User: The target is a molybdopterin synthase sulfur carrier subunit from unclassified Bacillota: MVKVKVKVVANICDLVAGGADQEISMPADSTLADLLQKLIADSGEKFRHRIFSEDSQESDVVRKDIRLLINGRDYIFVEGLDSLLEDGDRVSIMPLMGGG

The starting design is a 78-residue minibinder: SPKAFFEPKLMAAHEQFFGLQYKQQLLPPNAEFDRLAKEFFDIFTENMFAKDGEKTFEEYSAAHDRMMELLRQMKALQ

Modelled complex:
């Protein structure tokens, strides 16, 4: 088992069952995709639809207004949804904010 | 709260960083860029995962200032 800290930011945290800050135990060799599926299973379809596009030509396309970070690095610069999770990883799920 | 005040600013700084990382993938590898980027990741992560009350306004402000300076230095390498 690996333990991952999850931060869900802004109004997205209202859709997640465990709240904005949680620690989740995952099986060894779990991916970012596996973590998202666990969060969806716990939270329901509103959370799923906030993260994944409904009208994509392919399933499991993350909405363009969502950032998924692994230790501060956007998942697209790691291995995408196939990125492996390690014990102590910090995953952030946050909306695209635009300029600050 | 200091956390609530700075969270949007940290996220906005990260959006600038995303743009620099995307551009960097189109350029030759640069070890100095990678070193600055790692410091940026670490500061961002520590401050976003800090608990309420763990950090002062001044600590968040210093972290944000350092993140903005790192962005400036990374941009100068491109």
């Amino acid at each position: 088992m690996v333990k991952v800290k999850v931060k869900v930011v802004a109004n997205i945290c209202d859709l997640v069952a465990g709240g904005a800050d949680q620690e989740i135990s995952m099986p060894a060799d779990s991916t970012l995709a596996d973590l998202l599926q666990k969060l969806i299973a716990d939270s329901g379809e509103k959370f799923r639809h906030r993260i994944f596009s409904e009208d994509s030509q392919e399933s499991d396309v993350v909405r363009k207004d969502i950032r998924l970070l692994i230790n501060g690095r956007d998942y697209i610069f790691v291995e995408g949804l196939d990125s492996l999770l390690e014990d102590g990883d910090r995953v952030s799920i946050m909306p695209l904010m635009g300029g600050g | 709260s200091p956390k609530a005040f700075f969270e949007p600013k940290l996220m906005a700084a990260h959006e600038q960083f995303f743009g620099l990382q995307y551009k960097q993938q189109l350029l030759p590898p640069n070890a100095e860029f990678d070193r600055l980027a790692k410091e940026f990741f670490d500061i961002f992560t520590e401050n976003m995962f800090a608990k309420d009350g763990e950090k002062t306004f001044e600590e968040y402000s210093a972290a944000h200032d350092r993140m903005m300076e790192l962005l400036r230095q990374m941009k100068a390498l491109q």

How does it sit on the target?

Expert: It lays two helices across the target's strands and neighbouring loops. On helix 1, binder E7 and E15 form salt bridges with target K7 and R67, while M11 nestles among target V9, M94, P95 and M97. Binder H14 hydrogen-bonds to the backbone of target G72, and F18, Q21, Y22 and Q25 gather around target F77. Helix 2 contributes F41, F44, T45 and F49. All the structures and outcomes here are computed by a model, and none is measured.

User: The first round is F44Q, in helix 2. What happens?

Expert: Predicted affinity is lower. Binder F44 rests on target L69 and M94, whereas glutamine only grazes L69, and binder H14 also loses its hydrogen bond to target G72. A polar amide is probably a poor partner for this hydrophobic patch.

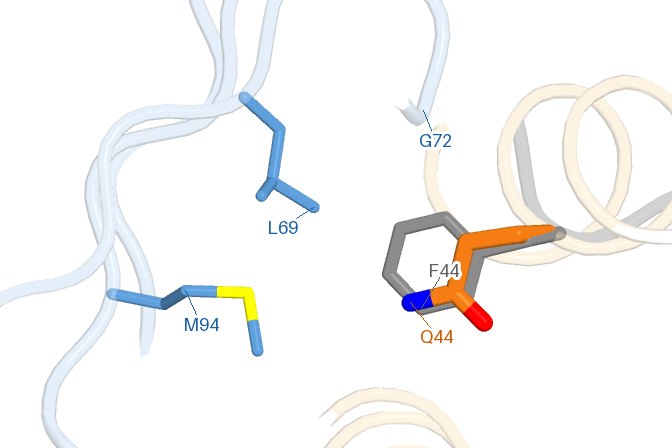
F44Q beside target L69, G72 and M94, with the old side chain gray, the new one orange and target residues blue. In every panel, a dashed line is a polar contact in that particular model; the text counts only contacts that most of the models share.

User: What about T45V, next door?

Expert: It is predicted to bind far more weakly. Binder T45 hydrogen-bonds to the backbone of target N71 and G72 and touches R90, but the variant cannot be placed reliably. Valine has nearly threonine's shape without its hydroxyl, so the hydrogen bonding is the likely loss.

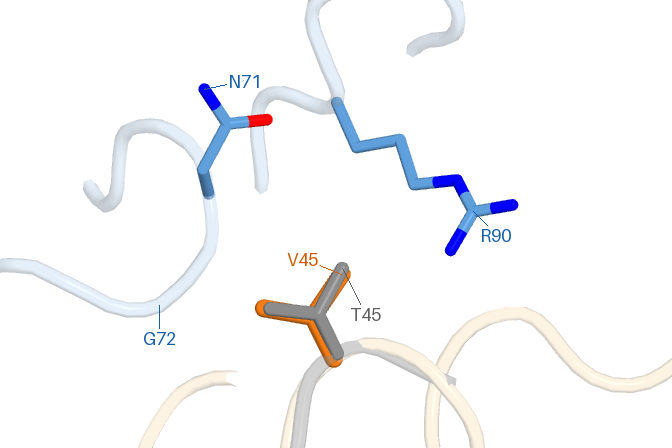
T45V overlaid on the earlier complex, near target N71, G72 and R90.

User: How does H14N/F18L do, in helix 1?

Expert: The pair underperforms badly in silico. Binder H14 lies against target L69 and bonds to G72, while the shorter asparagine hardly reaches either. Leucine keeps binder F18's contacts with target R67 and D74 but gives up I76 and F77. New contacts from binder F44 to target G72 and binder M48 to target K7 do not compensate, and either substitution could be responsible.

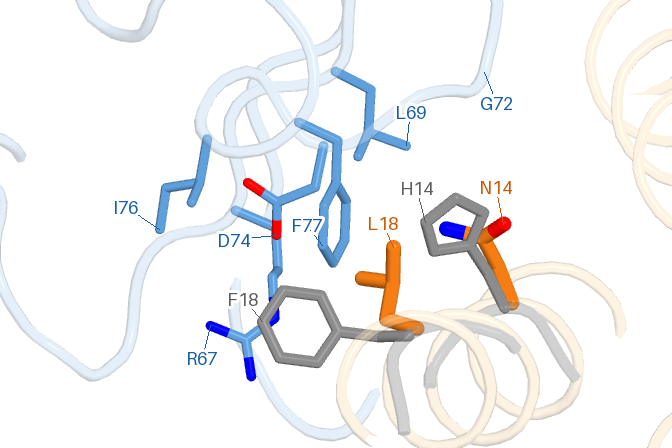
H14N/F18L with target R67, L69, G72, D74, I76 and F77.

User: And F41W/M48L, both in helix 2?

Expert: Together they are predicted to be very harmful. In the incumbent, still the starting design, binder F41 leans on target G72 and R73, and M48 just brushes target K7 and V9. The variant has no dependable docking position, so this round cannot separate the larger ring from the branched leucine.

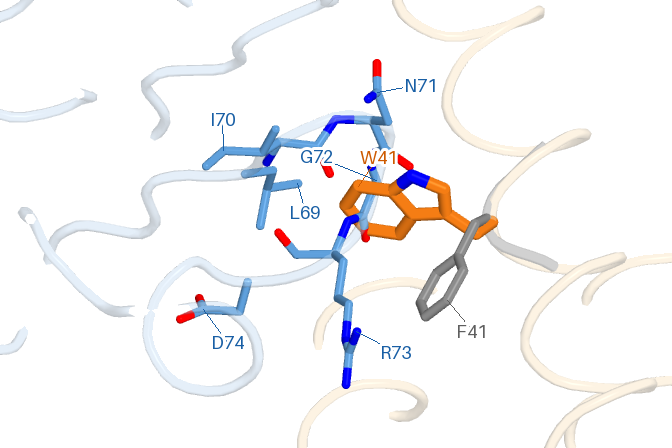
F41W overlaid on the earlier complex, beside target L69 through D74.

User: What does E7A do, early in helix 1?

Expert: Predicted affinity is much lower. Binder E7 pairs with target K7 and lies against V9, and with alanine the model finds no convincing complex. Losing both the charge and most of the side chain plausibly removes an anchor.

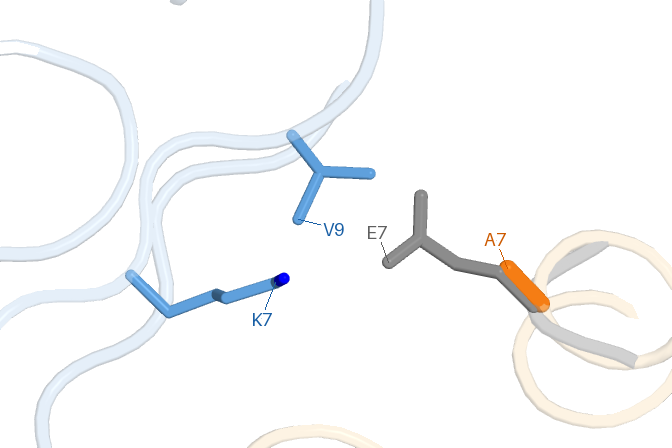
E7A overlaid on the earlier complex, near target K7 and V9.

User: And E7V at the same position?

Expert: This is also predicted to bind much more weakly, with no trustworthy placement. Valine could in principle offer hydrophobic contact to target V9, but it cannot form a salt bridge with target K7. Hydrophobicity appears to be no replacement for glutamate here.

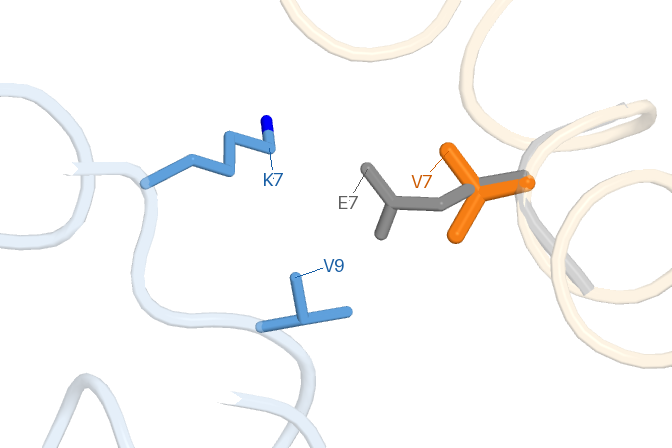
E7V overlaid on the earlier complex, near target K7 and V9.

User: How about Y22F, late in helix 1?

Expert: It is predicted to be harmless, with essentially no change, so the incumbent stays. Both rings rest against target F77, suggesting that the tyrosine hydroxyl adds little.

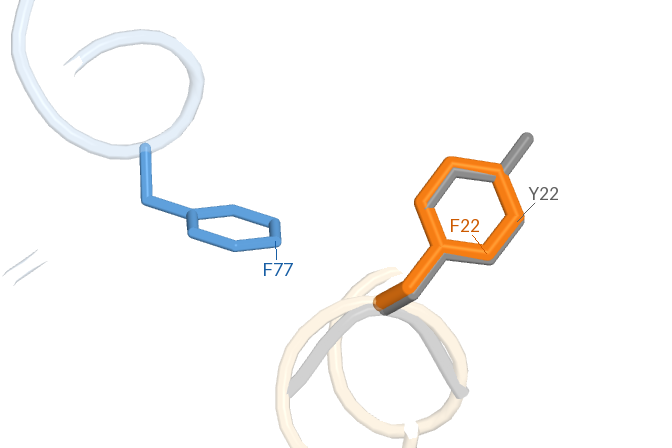
Y22F beside target F77.

User: What comes of F18W?

Expert: It underperforms the incumbent in silico. Tryptophan touches the same target residues as phenylalanine, namely R67, D74, I76 and F77, so the contacts do not explain the drop. The larger ring may simply fit less comfortably.

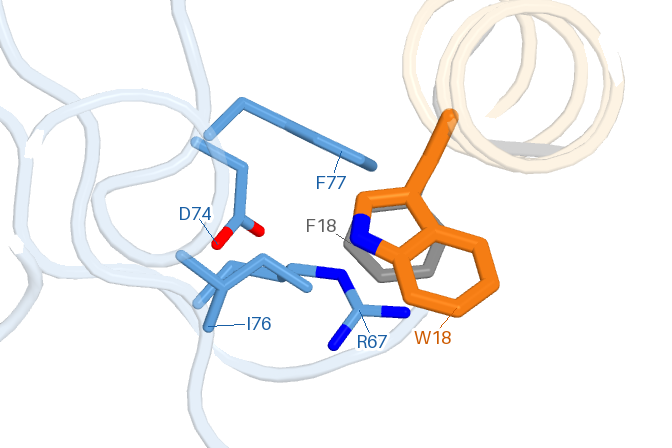
F18W among target R67, D74, I76 and F77.

User: Next is Y22H. How does it fare?

Expert: The substitution is predicted to be harmful. Histidine still meets target F77, as tyrosine does, which leaves the cause unclear. Evidently an aromatic ring at this position is no guarantee of an equal result.

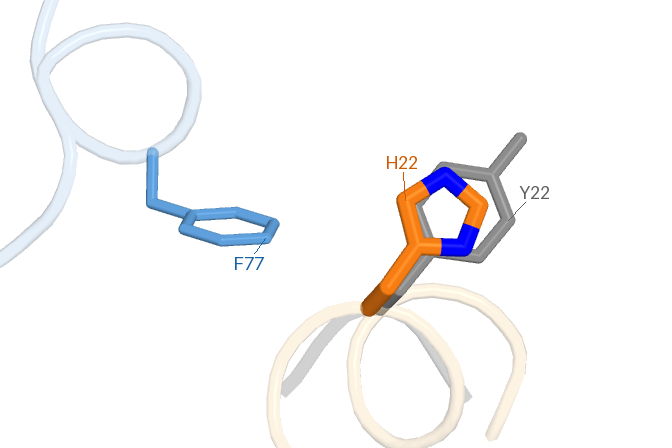
Y22H beside target F77.

User: What about F41W on its own?

Expert: Predicted affinity falls sharply. Where binder F41 sits against target G72 and R73, the tryptophan variant yields no credible arrangement, perhaps because this loop leaves too little room. F41W thus suffices for a large loss, and the effect of M48L remains unknown.

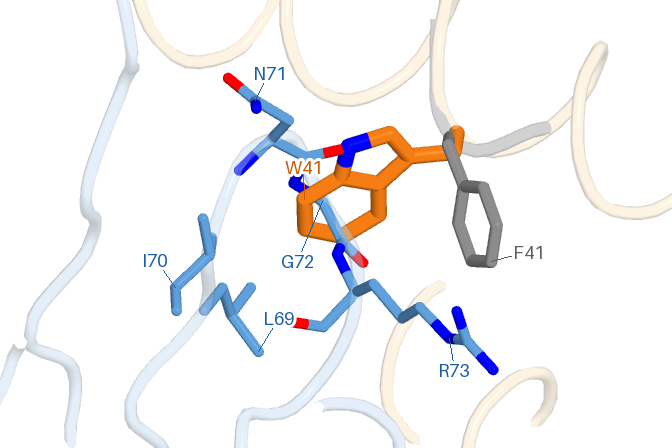
F41W overlaid on the earlier complex, beside target L69 through R73.

User: How does A12Q/Q21M do, in helix 1?

Expert: It outperforms the starting design in silico and becomes the incumbent. Binder position 12 stays peripheral, trading a faint touch on target G98 for one on M97. At position 21, methionine keeps glutamine's contact with target F77, and its nonpolar chain may suit that ring better. Neither substitution can be credited alone.

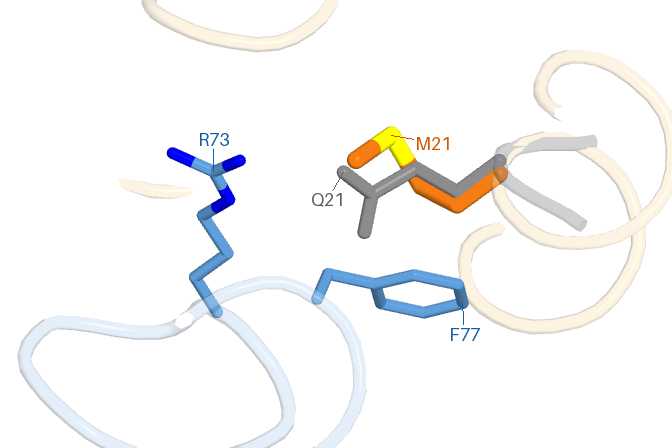
Q21M near target R73 and F77.

User: With those carried forward, what does E7D/M11W give?

Expert: The variant is predicted to bind far more weakly, and its position on the target is uncertain. Aspartate shortens the binder side chain that reaches target K7. Tryptophan puts a rigid ring where the flexible M11 fits among target V9, M94, P95 and M97. Either could disrupt the fit.

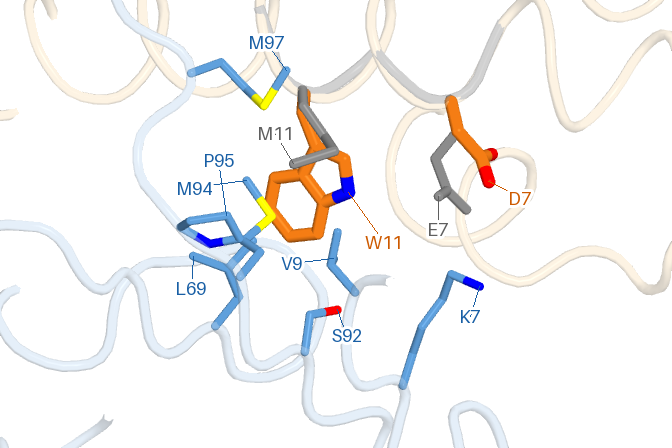
E7D/M11W overlaid on the earlier complex, with target residues including K7, V9, M94, P95 and M97.

User: And F17N/F49I, one in each of the first two helices?

Expert: That combination is predicted to be severely harmful, leaving no reliable complex. Binder F17 only skims target G72, whereas F49 spreads over the strand residues K5, V6, K7, R90 and V91 of the target. Isoleucine may cover that surface poorly, though F17N could contribute as well.

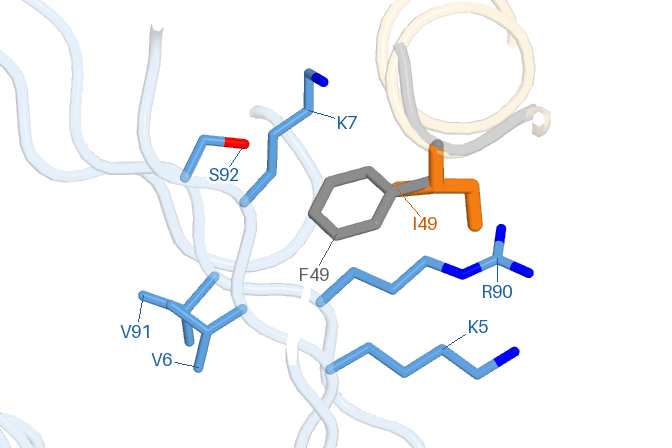
F49I overlaid on the earlier complex, near target K5 through K7 and R90 through S92.

User: What about H14Q/Y60F, in helices 1 and 3?

Expert: Predicted affinity is far lower, and the model cannot settle on a placement. In the incumbent, binder H14 touches target L69 and M94 and bonds to the G72 backbone, an arrangement glutamine may not reproduce. Binder Y60 has no consistent target contact, but that does not rule out a role for Y60F.

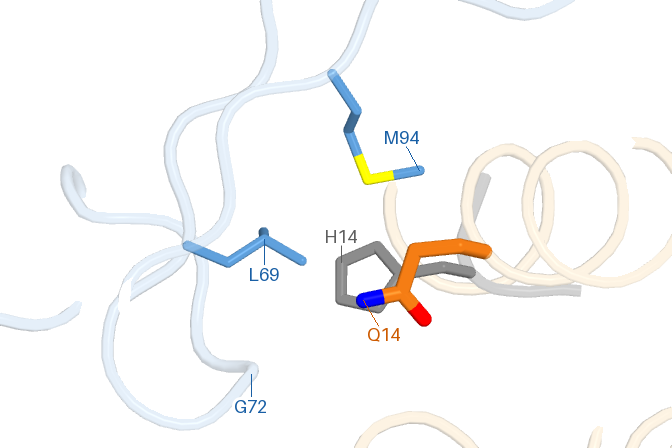
H14Q with target L69, G72 and M94.

User: How does M11S fare?

Expert: It underperforms by a wide margin in silico, with no dependable docking. Serine is small and polar, so it probably leaves empty the hydrophobic space that binder M11 fills between target V9, M94, P95 and M97.

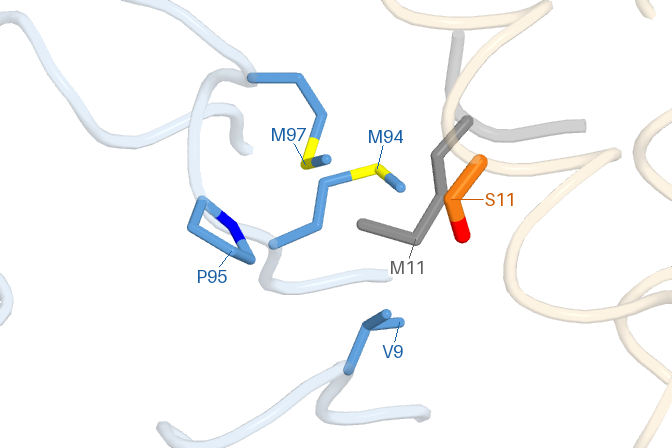
M11S among target V9, M94, P95 and M97.

User: And E7D alone?

Expert: It is predicted to bind much more weakly. The salt bridge to target K7 disappears, and aspartate makes no lasting target contact despite keeping the charge. Taken with alanine and valine, this suggests the position needs both charge and reach. It also means the E7D/M11W loss cannot be pinned on tryptophan.

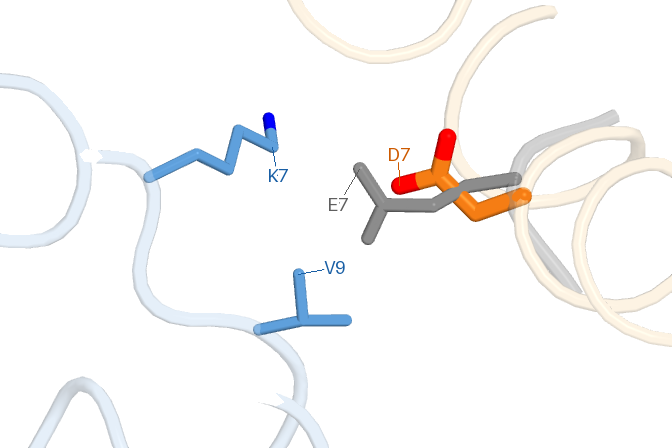
E7D near target K7 and V9.

User: What happens with Y22K?

Expert: Predicted affinity is higher, and this becomes the incumbent. Lysine retains the contact with target F77, and binder Q12 now settles against target M97. Lysine's long chain can lie along a ring, and its charge might interact favorably with the ring face. That is only an inference, since tyrosine, phenylalanine and histidine all touch F77 too.

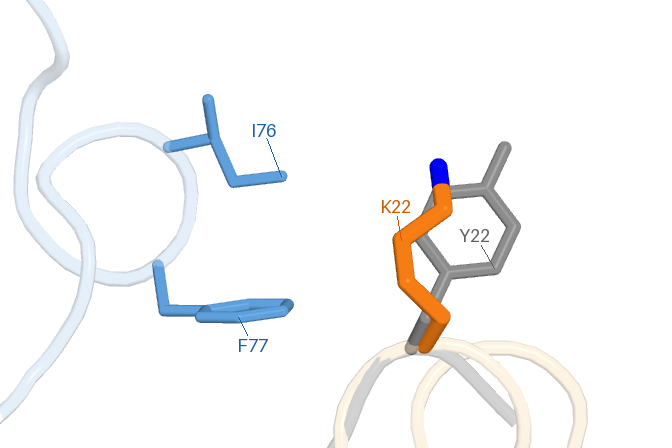
Y22K near target I76 and F77.

User: How about Y60L, in helix 3?

Expert: This is predicted to be very harmful, and the variant has no convincing bound position. Binder Y60 makes no sustained contact with the target, so the interface offers no explanation. It may support the binder's own fold, which is further reason not to blame H14Q alone for the H14Q/Y60F result.

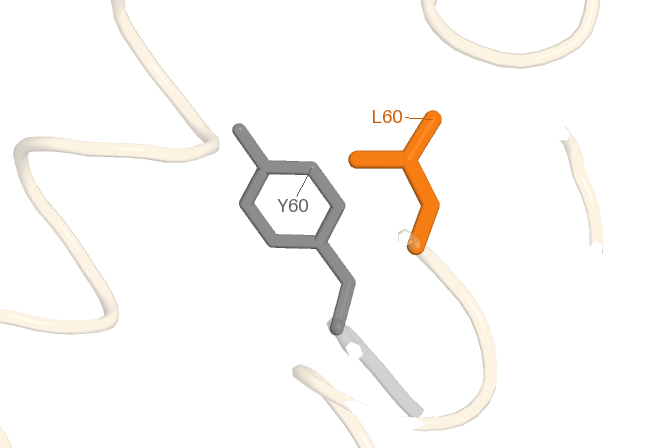
Y60L, with no target residue close enough to be drawn.

User: What does F41A do?

Expert: It is predicted to be helpful and becomes the incumbent. Alanine keeps the contact with target G72 but drops R73, and binder Q12 eases away from target M97. Fewer contacts can therefore accompany a better prediction. Since tryptophan does so poorly here, this target loop seems to prefer less bulk.

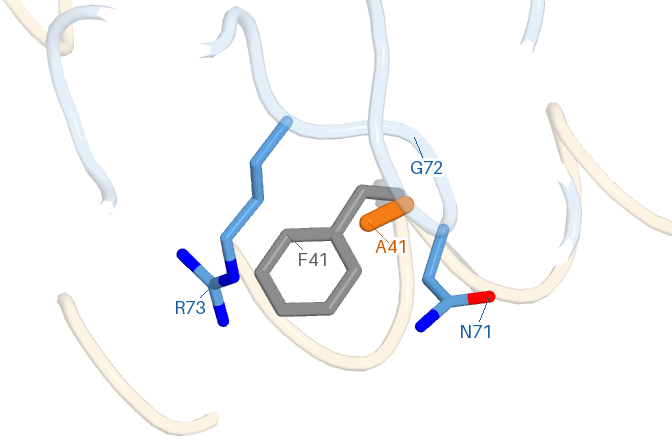
F41A beside target N71, G72 and R73.

User: Which design is best overall?

Expert: The one carrying A12Q/Q21M/Y22K/F41A, which has a confidently modelled interface and is predicted to bind far more tightly than the start.

Its sequence is: SPKAFFEPKLMQAHEQFFGLMKKQQLLPPNAEFDRLAKEFADIFTENMFAKDGEKTFEEYSAAHDRMMELLRQMKALQ

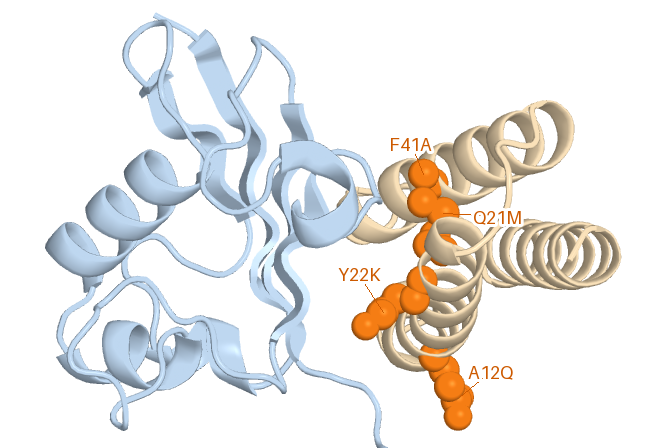
The whole final complex, with the target pale blue, the binder pale orange and side chains that differ from the start as orange spheres.

User: So what does this target want from a binder?

Expert: The predictions favor keeping a core of well-matched side chains. Binder position 7 calls for glutamate, long enough to reach target K7, and position 45 for threonine, whose hydroxyl can meet the G72 backbone. Hydrophobic M11 and F44 cover the target's patch around V9, L69 and M94, and phenylalanine is favored over tryptophan at binder position 18. Binder H14 and F49 look worth keeping, though they change only in paired substitutions. The salt bridge from binder E15 to target R67 persists but is untested.

The predicted gains lie around that core: lysine at binder position 22 beside target F77, methionine at 21 together with glutamine at 12, and a small alanine at 41. The predictions argue against shortening or neutralizing binder E7, putting polar residues at 11 or 44, removing the hydroxyl at 45, using histidine at 22 or enlarging the rings at 18 and 41. They also favor leaving binder Y60 in place, even though it lies outside the interface.